Student: The target is Cys-tRNA(Pro)/Cys-tRNA(Cys) deacylase from the Terrabacteria group: MDKTNVMRLLAAKNIKYIEKTYSEEISDGESIARCLNEDPDCVFKTLITENDKREHYVFCVPVNKELDLKKAAKEVGCKSIVMIKQKELLPLTGYIHGGCSPIGLKKQFPVFIDETAQLFDLIYVSGGRRGYQVGLNPDDLINLVSGKYADLEKN

The starting design is an 86-residue minibinder: GDAAADAEIDALIEQGAREFGELEALDEDPDLKRLIRPAARIWKKRARELQASALPGEEQLRQARETFERHFRNLRRKRAERLAAQ

Structure prediction before any mutation:
């Protein structure tokens, strides 16, 4: 099994993690969770956003939930938050669609993780490449990325 | 799921509603208190998904109980961590 840069970063920092692989043909986060026999509430997608001044913020929410853009803007303290265009993802982050991780981003963007992550001993995020996941303790992730927990889900 | 397992999971859901509600009413930590309703909602959703799954009823019930215990354990652990940090 190949090691991604995300996995190498975790290993270099002596952070305990589980690696998982899945078929790249499966693109839907809930379908990936089902394939891997994972609770979709503990599988998190990584969303890159920008505010009205084109400053960028990273939000992680469960794959079976949507980011509430108004809650995100309130948490950041800005006028508005919108999703970046898909073509901007690779140059901004170094990741492609379906492989975006909060770990190992090219630039330091503020990272917010939905507060429900705290309910699990183990949560899953992208391993930085399609077909790869890493599972780790949410507090370890928060500390690694200097992130914050926040209320981010649409009700 | 079979009817017996469905009934036991329904009972566990009612038990969970009582226990999470009691914890929310008694907890004075606003950050932890804010997590209790999402925890109850997430657990109930998972229990209903298990009832609808193709798993044998006994396995549905086993996983529903495990999920309930995990969420409650994790909330209690977070509470203990926050009290120790004061």
């Amino acid at each position: 099994m190949d090691k991604t840069n995300v996995m190498r970063l975790l290993a270099a920092k002596n952070i305990k993690y589980i690696e998982k692989t899945y078929s790249e043909e499966i693109s839907d986060g809930e379908s990936i969770a089902r394939c891997l026999n994972e609770d979709p509430d503990c599988v998190f997608k990584t969303l890159i956003t920008e505010n009205d001044k084109r400053e960028h913020y990273v939000f992680c929410v469960p794959v079976n939930k949507e980011l509430d853009l108004k809650k995100a803007a309130k948490e950041v303290g800005c006028k508005s938050i919108v999703m970046i265009k898909q073509k901007e993802l690779l140059p901004l982050t170094g990741y492609i669609h379906g492989g975006c991780s909060p770990i190992g981003l090219k630039k330091q963007f503020p990272v917010f993780i939905d507060e429900t992550a705290q309910l699990f001993d183990l949560i899953y995020v992208s391993g930085g490449r399609r077909g790869y996941q890493v599972g780790l303790n949410p507090d370890d992730l928060i500390n690694l990325v200097s992130g914050k927990y926040a209320d981010l889900e649409k009700n | 799921g079979d009817a017996a397992a469905d009934a036991e999971i329904d009972a566990l859901i009612e038990q969970g509603a009582r226990e999470f509600g009691e914890l929310e009413a008694l907890d004075e930590d606003p950050d932890l208190k804010r997590l209790i309703r999402p925890a109850a909602r997430i657990w109930k959703k998972r229990a209903r998904e298990l009832q609808a799954s193709a798993l044998p009823g006994e396995e549905q019930l086993r996983q529903a109980r495990e999920t309930f215990e995990r969420h409650f354990r994790n909330l209690r652990r977070k509470r203990a961590e926050r009290l120790a940090a004061q």

Where do they meet?

Tutor: The binder's second and third helices cover target residues E115 to D121, with target D39 and D139 nearby. All structures and binding outcomes here are computed predictions, not experimental measurements.

Student: What does R to Q at position 70 of the binder do?

Tutor: R70, in helix 3, forms a salt bridge with target D39. The edit is expected to enhance affinity greatly, and this variant becomes the running best. Q70 rests against target F120 and D121 and hydrogen-bonds to the D121 backbone, suggesting that a shorter, neutral amide fits here.

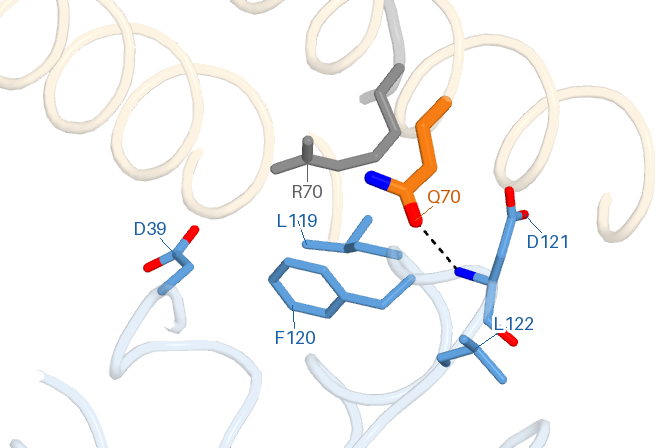
R to Q at position 70, old side chain gray and new orange, with target D39, F120 and D121 in blue. In every panel, a dashed line is a polar contact in that particular model; only those that persist from model to model count as bonds in the text.

Student: And N to H at position 74?

Tutor: N74, in helix 3, touches target L119 and hydrogen-bonds to its backbone and to target D121. Predicted binding is sharply reduced. H74 keeps a bond to D121 but loses the backbone bond, and binder Q70 loses its contacts. The ring probably cannot reproduce the amide's geometry.

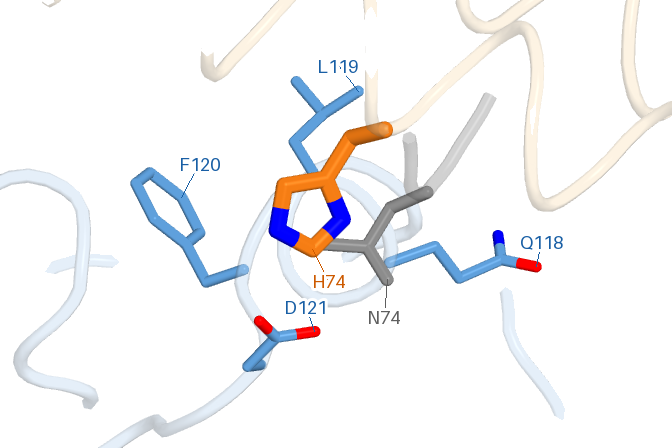
N to H at position 74, with target L119, F120 and D121.

Student: What about A to R at position 17, Q to A at position 70 and H to W at position 71?

Tutor: A17, in helix 1, has no lasting target contact, Q70 holds target F120 and D121, and H71 touches target L119. Together, the edits are predicted to diminish binding greatly. A70 loses contact, W71 still meets L119, R17 stays unengaged, and the binder shifts. No single edit can take the blame.

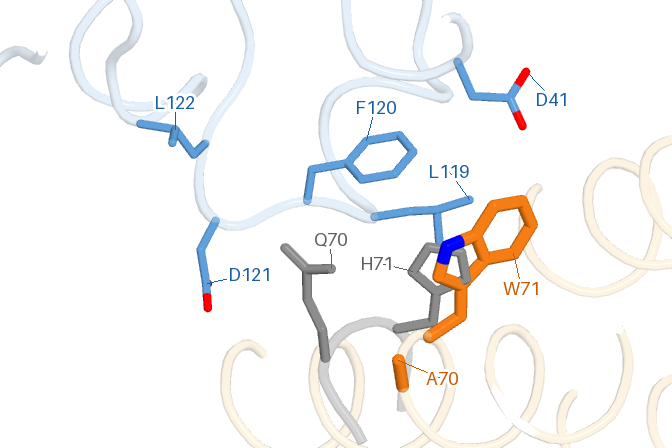
Q to A at position 70 and H to W at position 71, with target L119, F120 and D121.

Student: How does F to M at position 72 fare?

Tutor: F72, in helix 3, makes no steady contact with the target. Predicted binding is essentially unchanged, so F72 stays. Methionine makes none either, which may explain the tolerance.

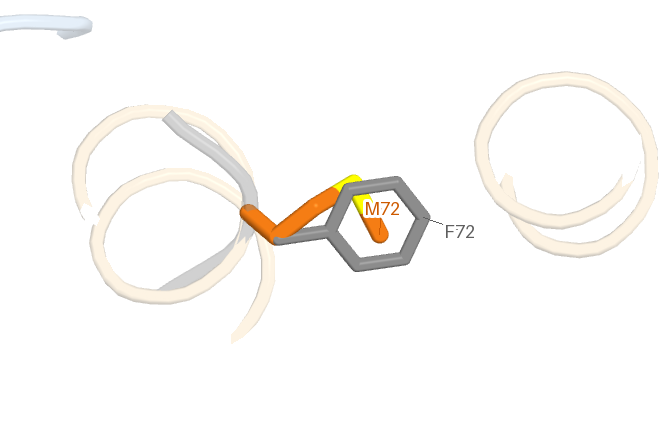
F to M at position 72, with no target residue close enough to draw.

Student: Suppose we combine L to V at position 35, I to V at position 42 and K to L at position 78?

Tutor: In helix 2, L35 touches target E115 and Q118, and I42 touches target D41 and T116. K78, in helix 3, bonds with target Q118 and D139. This variant is expected to reduce affinity. V35 loses Q118, V42 loses T116, and L78 touches Q118 without either polar bond. Any of these losses could contribute.

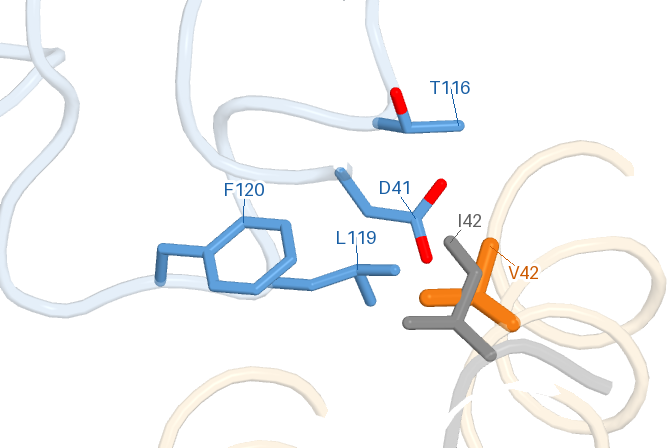
I to V at position 42, with target D41 and T116.

Student: What about N to I at position 74?

Tutor: N74 hydrogen-bonds to target L119 and D121. Predicted binding is greatly reduced. Isoleucine lies against both, and against target F120, but its side chain cannot hydrogen-bond. As with histidine, extra packing seems a poor substitute for the amide's bonds.

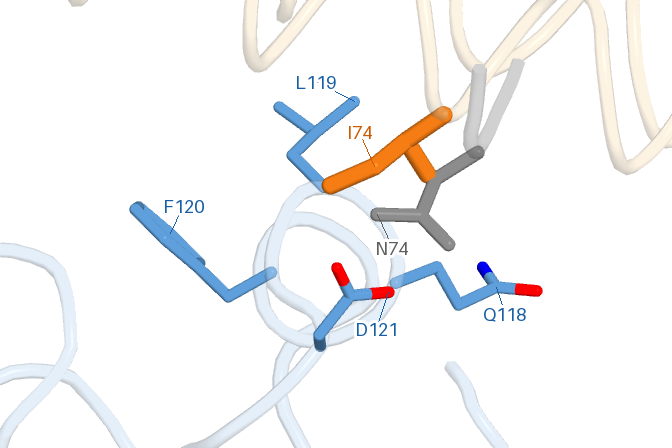
N to I at position 74, with target L119, F120 and D121.

Student: And L to F at position 35, A to L at position 39 and N to H at position 74?

Tutor: L35 meets target E115 and Q118, while A39 and N74 both meet target L119. The combination is predicted to diminish binding severely. The binder cannot be placed reliably, so contacts offer no explanation, though H74 was already unfavorable alone.

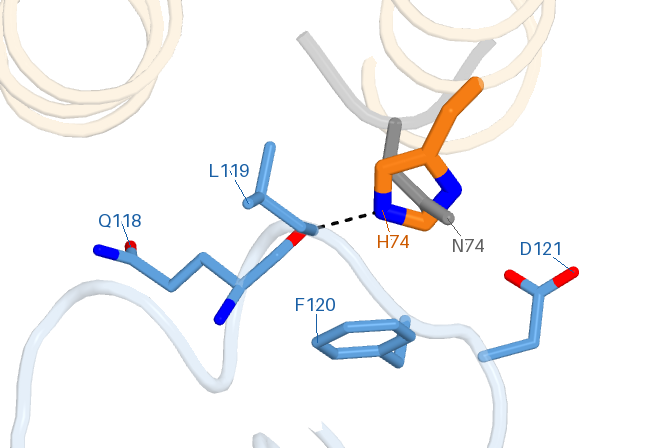
N to H at position 74, with target Q118, L119 and D121.

Student: What happens with A to V at position 39?

Tutor: A39, in helix 2, sits against target L119. Valine is expected to reduce affinity greatly. It still touches L119, but binder I42 and K45 lose target D41. The branched side chain may nudge the helix away.

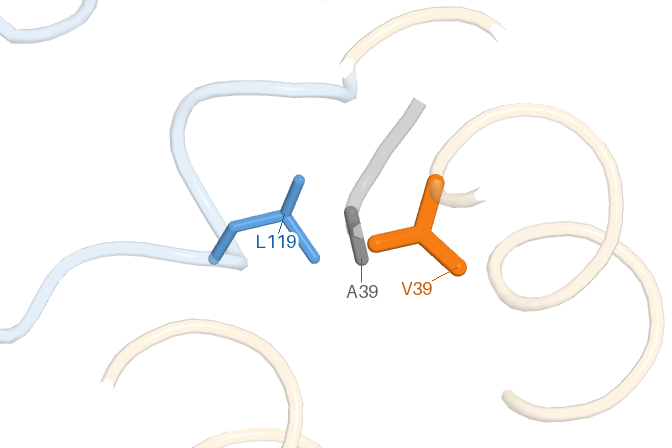
A to V at position 39, with target L119.

Student: And R to P at position 34?

Tutor: R34, in helix 2, pairs with the charge of target E115. Predicted binding is much reduced. Proline only grazes E115. Losing the salt bridge probably matters, and proline may also distort the helix.

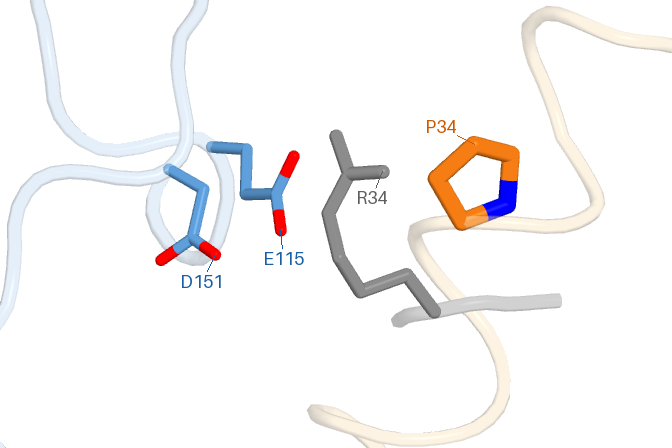
R to P at position 34, with target E115 and D151.

Student: What of K to V at position 45, R to H at position 46 and K to E at position 78?

Tutor: K45 pairs with target D41, R46 brushes target D39, and K78 bonds with target Q118 and D139. These edits are predicted to diminish binding greatly. No dependable bound arrangement emerges, but removing positive charge beside three target aspartates is a plausible cause.

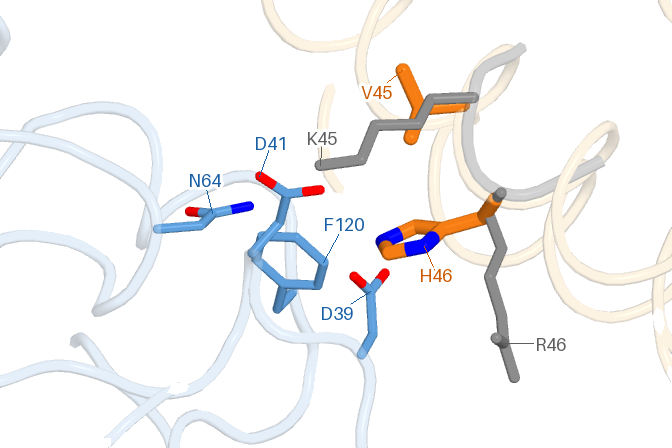
K to V at position 45 and R to H at position 46, laid onto the earlier design's pose, with target D39 and D41.

Student: How about L to N at position 35?

Tutor: L35 lies against target E115 and Q118. The edit is expected to reduce affinity sharply. N35 scarcely reaches Q118, and the binder shifts, separating its R34 from target E115 and its A39 from target L119. Contact from this position to E115 may help seat helix 2.

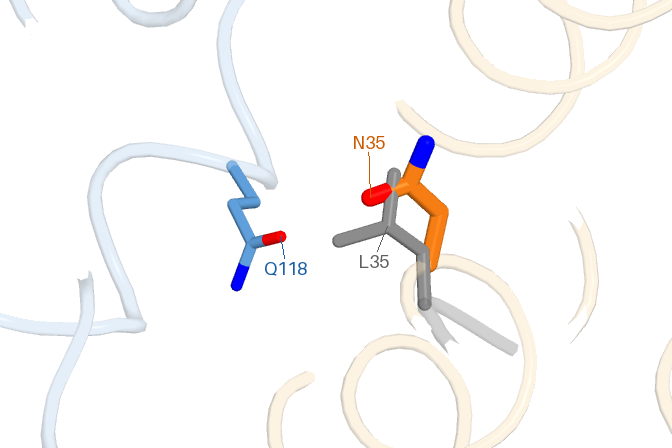
L to N at position 35, the old binder laid onto the new pose, with target Q118.

Student: And Q to A at position 70 alone?

Tutor: Q70 touches target F120 and bonds to the target's D121 backbone. Predicted binding is reduced. Alanine merely skims target L119 and D121, so glutamine's reach and hydrogen bond likely both help.

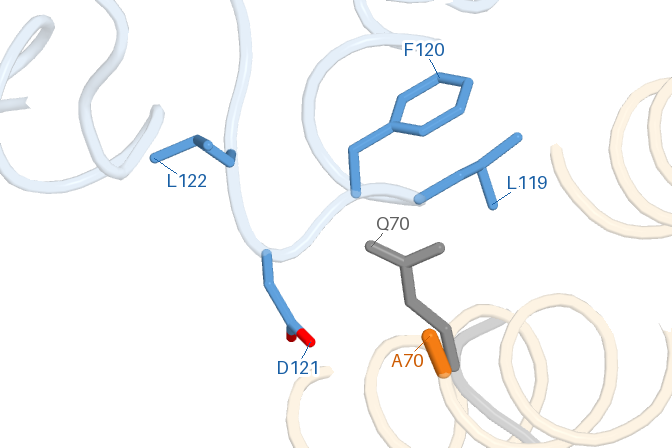
Q to A at position 70, with target L119, F120 and D121.

Student: What does K to N at position 45 do?

Tutor: K45, in helix 2, pairs with target D41 but lies near the positive target K65. Asparagine is predicted to diminish binding. It finds no steady partner, suggesting that the salt bridge outweighs the repulsion.

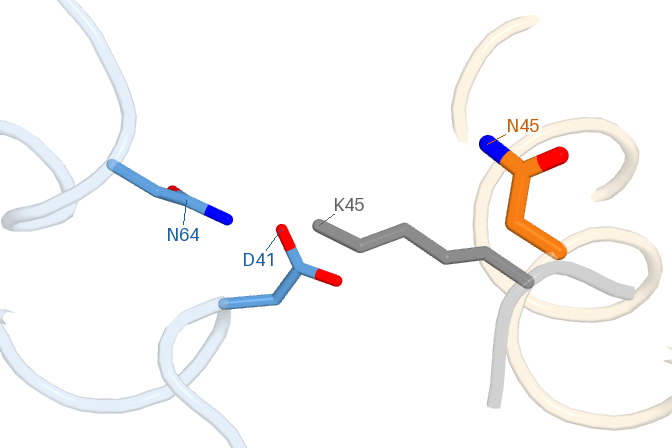
K to N at position 45, with target D41 and N64.

Student: And P to K at position 38?

Tutor: P38, in helix 2, only brushes target T116 and L119. Predicted binding is greatly improved, making this variant the running best. K38 rests on T116 and forms salt bridges with target E115 and D151. Its charge probably suits that acidic pair, and removing proline may steady the helix.

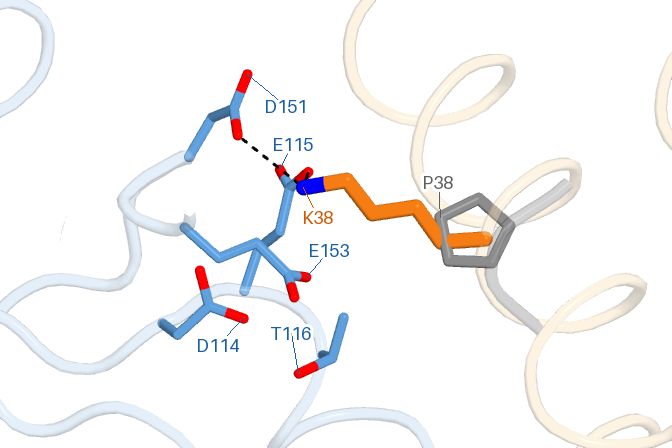
P to K at position 38, with target E115, T116 and D151.

Student: What about L to T at position 35?

Tutor: L35 now touches target E115, Q118 and L119. Predicted binding is about the same, and leucine stays. Threonine hydrogen-bonds to E115, perhaps offsetting lost packing. The asparagine variant lacked binder K38, so the two polar residues are not directly comparable.

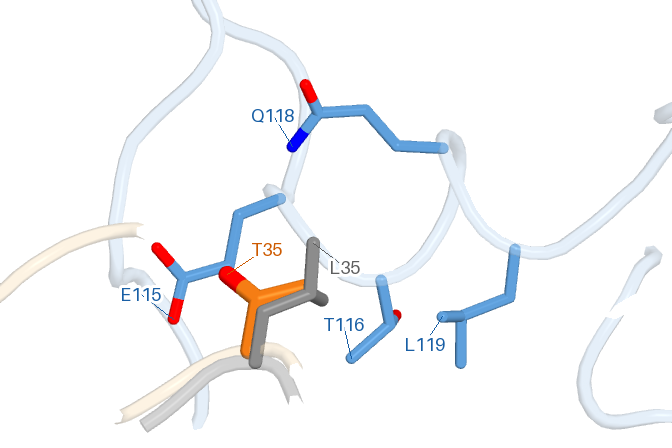
L to T at position 35, with target E115, Q118 and L119.

Student: And W to F at position 43, H to F at position 71 and F to M at position 72?

Tutor: W43, in helix 2, and F72 lack steady target contacts. H71 touches target L119 and F120 and bonds to the L119 backbone. The trio is predicted to boost binding and is carried forward. F71 keeps the packing without the bond, while F43 and M72 remain unengaged. A nonpolar ring may suit that patch, but the contacts do not establish which edit helps.

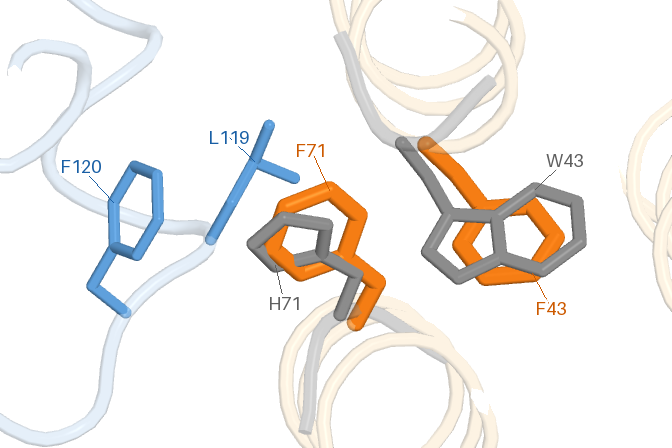
H to F at position 71 and W to F at position 43, with target L119 and F120.

Student: Which design is best overall?

Tutor: That variant, carrying K38, F43, Q70, F71 and M72, with predicted binding far above the start: GDAAADAEIDALIEQGAREFGELEALDEDPDLKRLIRKAARIFKKRARELQASALPGEEQLRQARETFEQFMRNLRRKRAERLAAQ

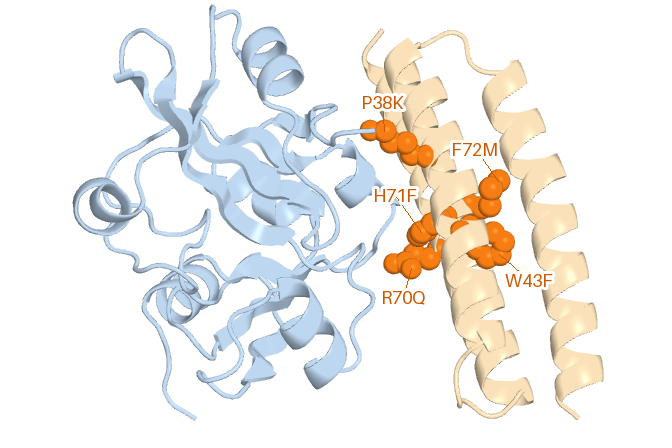
The final complex, target pale blue and binder pale orange, with side chains that differ from the start as orange spheres.

Student: So what does this target want from a binder?

Tutor: The predictions favor close packing around target L119 and F120, supplied here by binder L35, a small A39, F71 and L75, with threonine tolerated at position 35 when K38 is present. They favor amides at binder positions 70 and 74, where glutamine and asparagine bond to the target's backbone.

Around that center, they favor positive binder side chains facing the target's acids: R34 and K38 toward E115 and D151, K45 toward D41, R46 toward D39, R73 toward D121, and R77 and K78 toward D139. They disfavor stripping that positive charge, proline at 34 or 38, asparagine at 35, extra bulk at 39, and trading the hydrogen bonds at 74 for packing.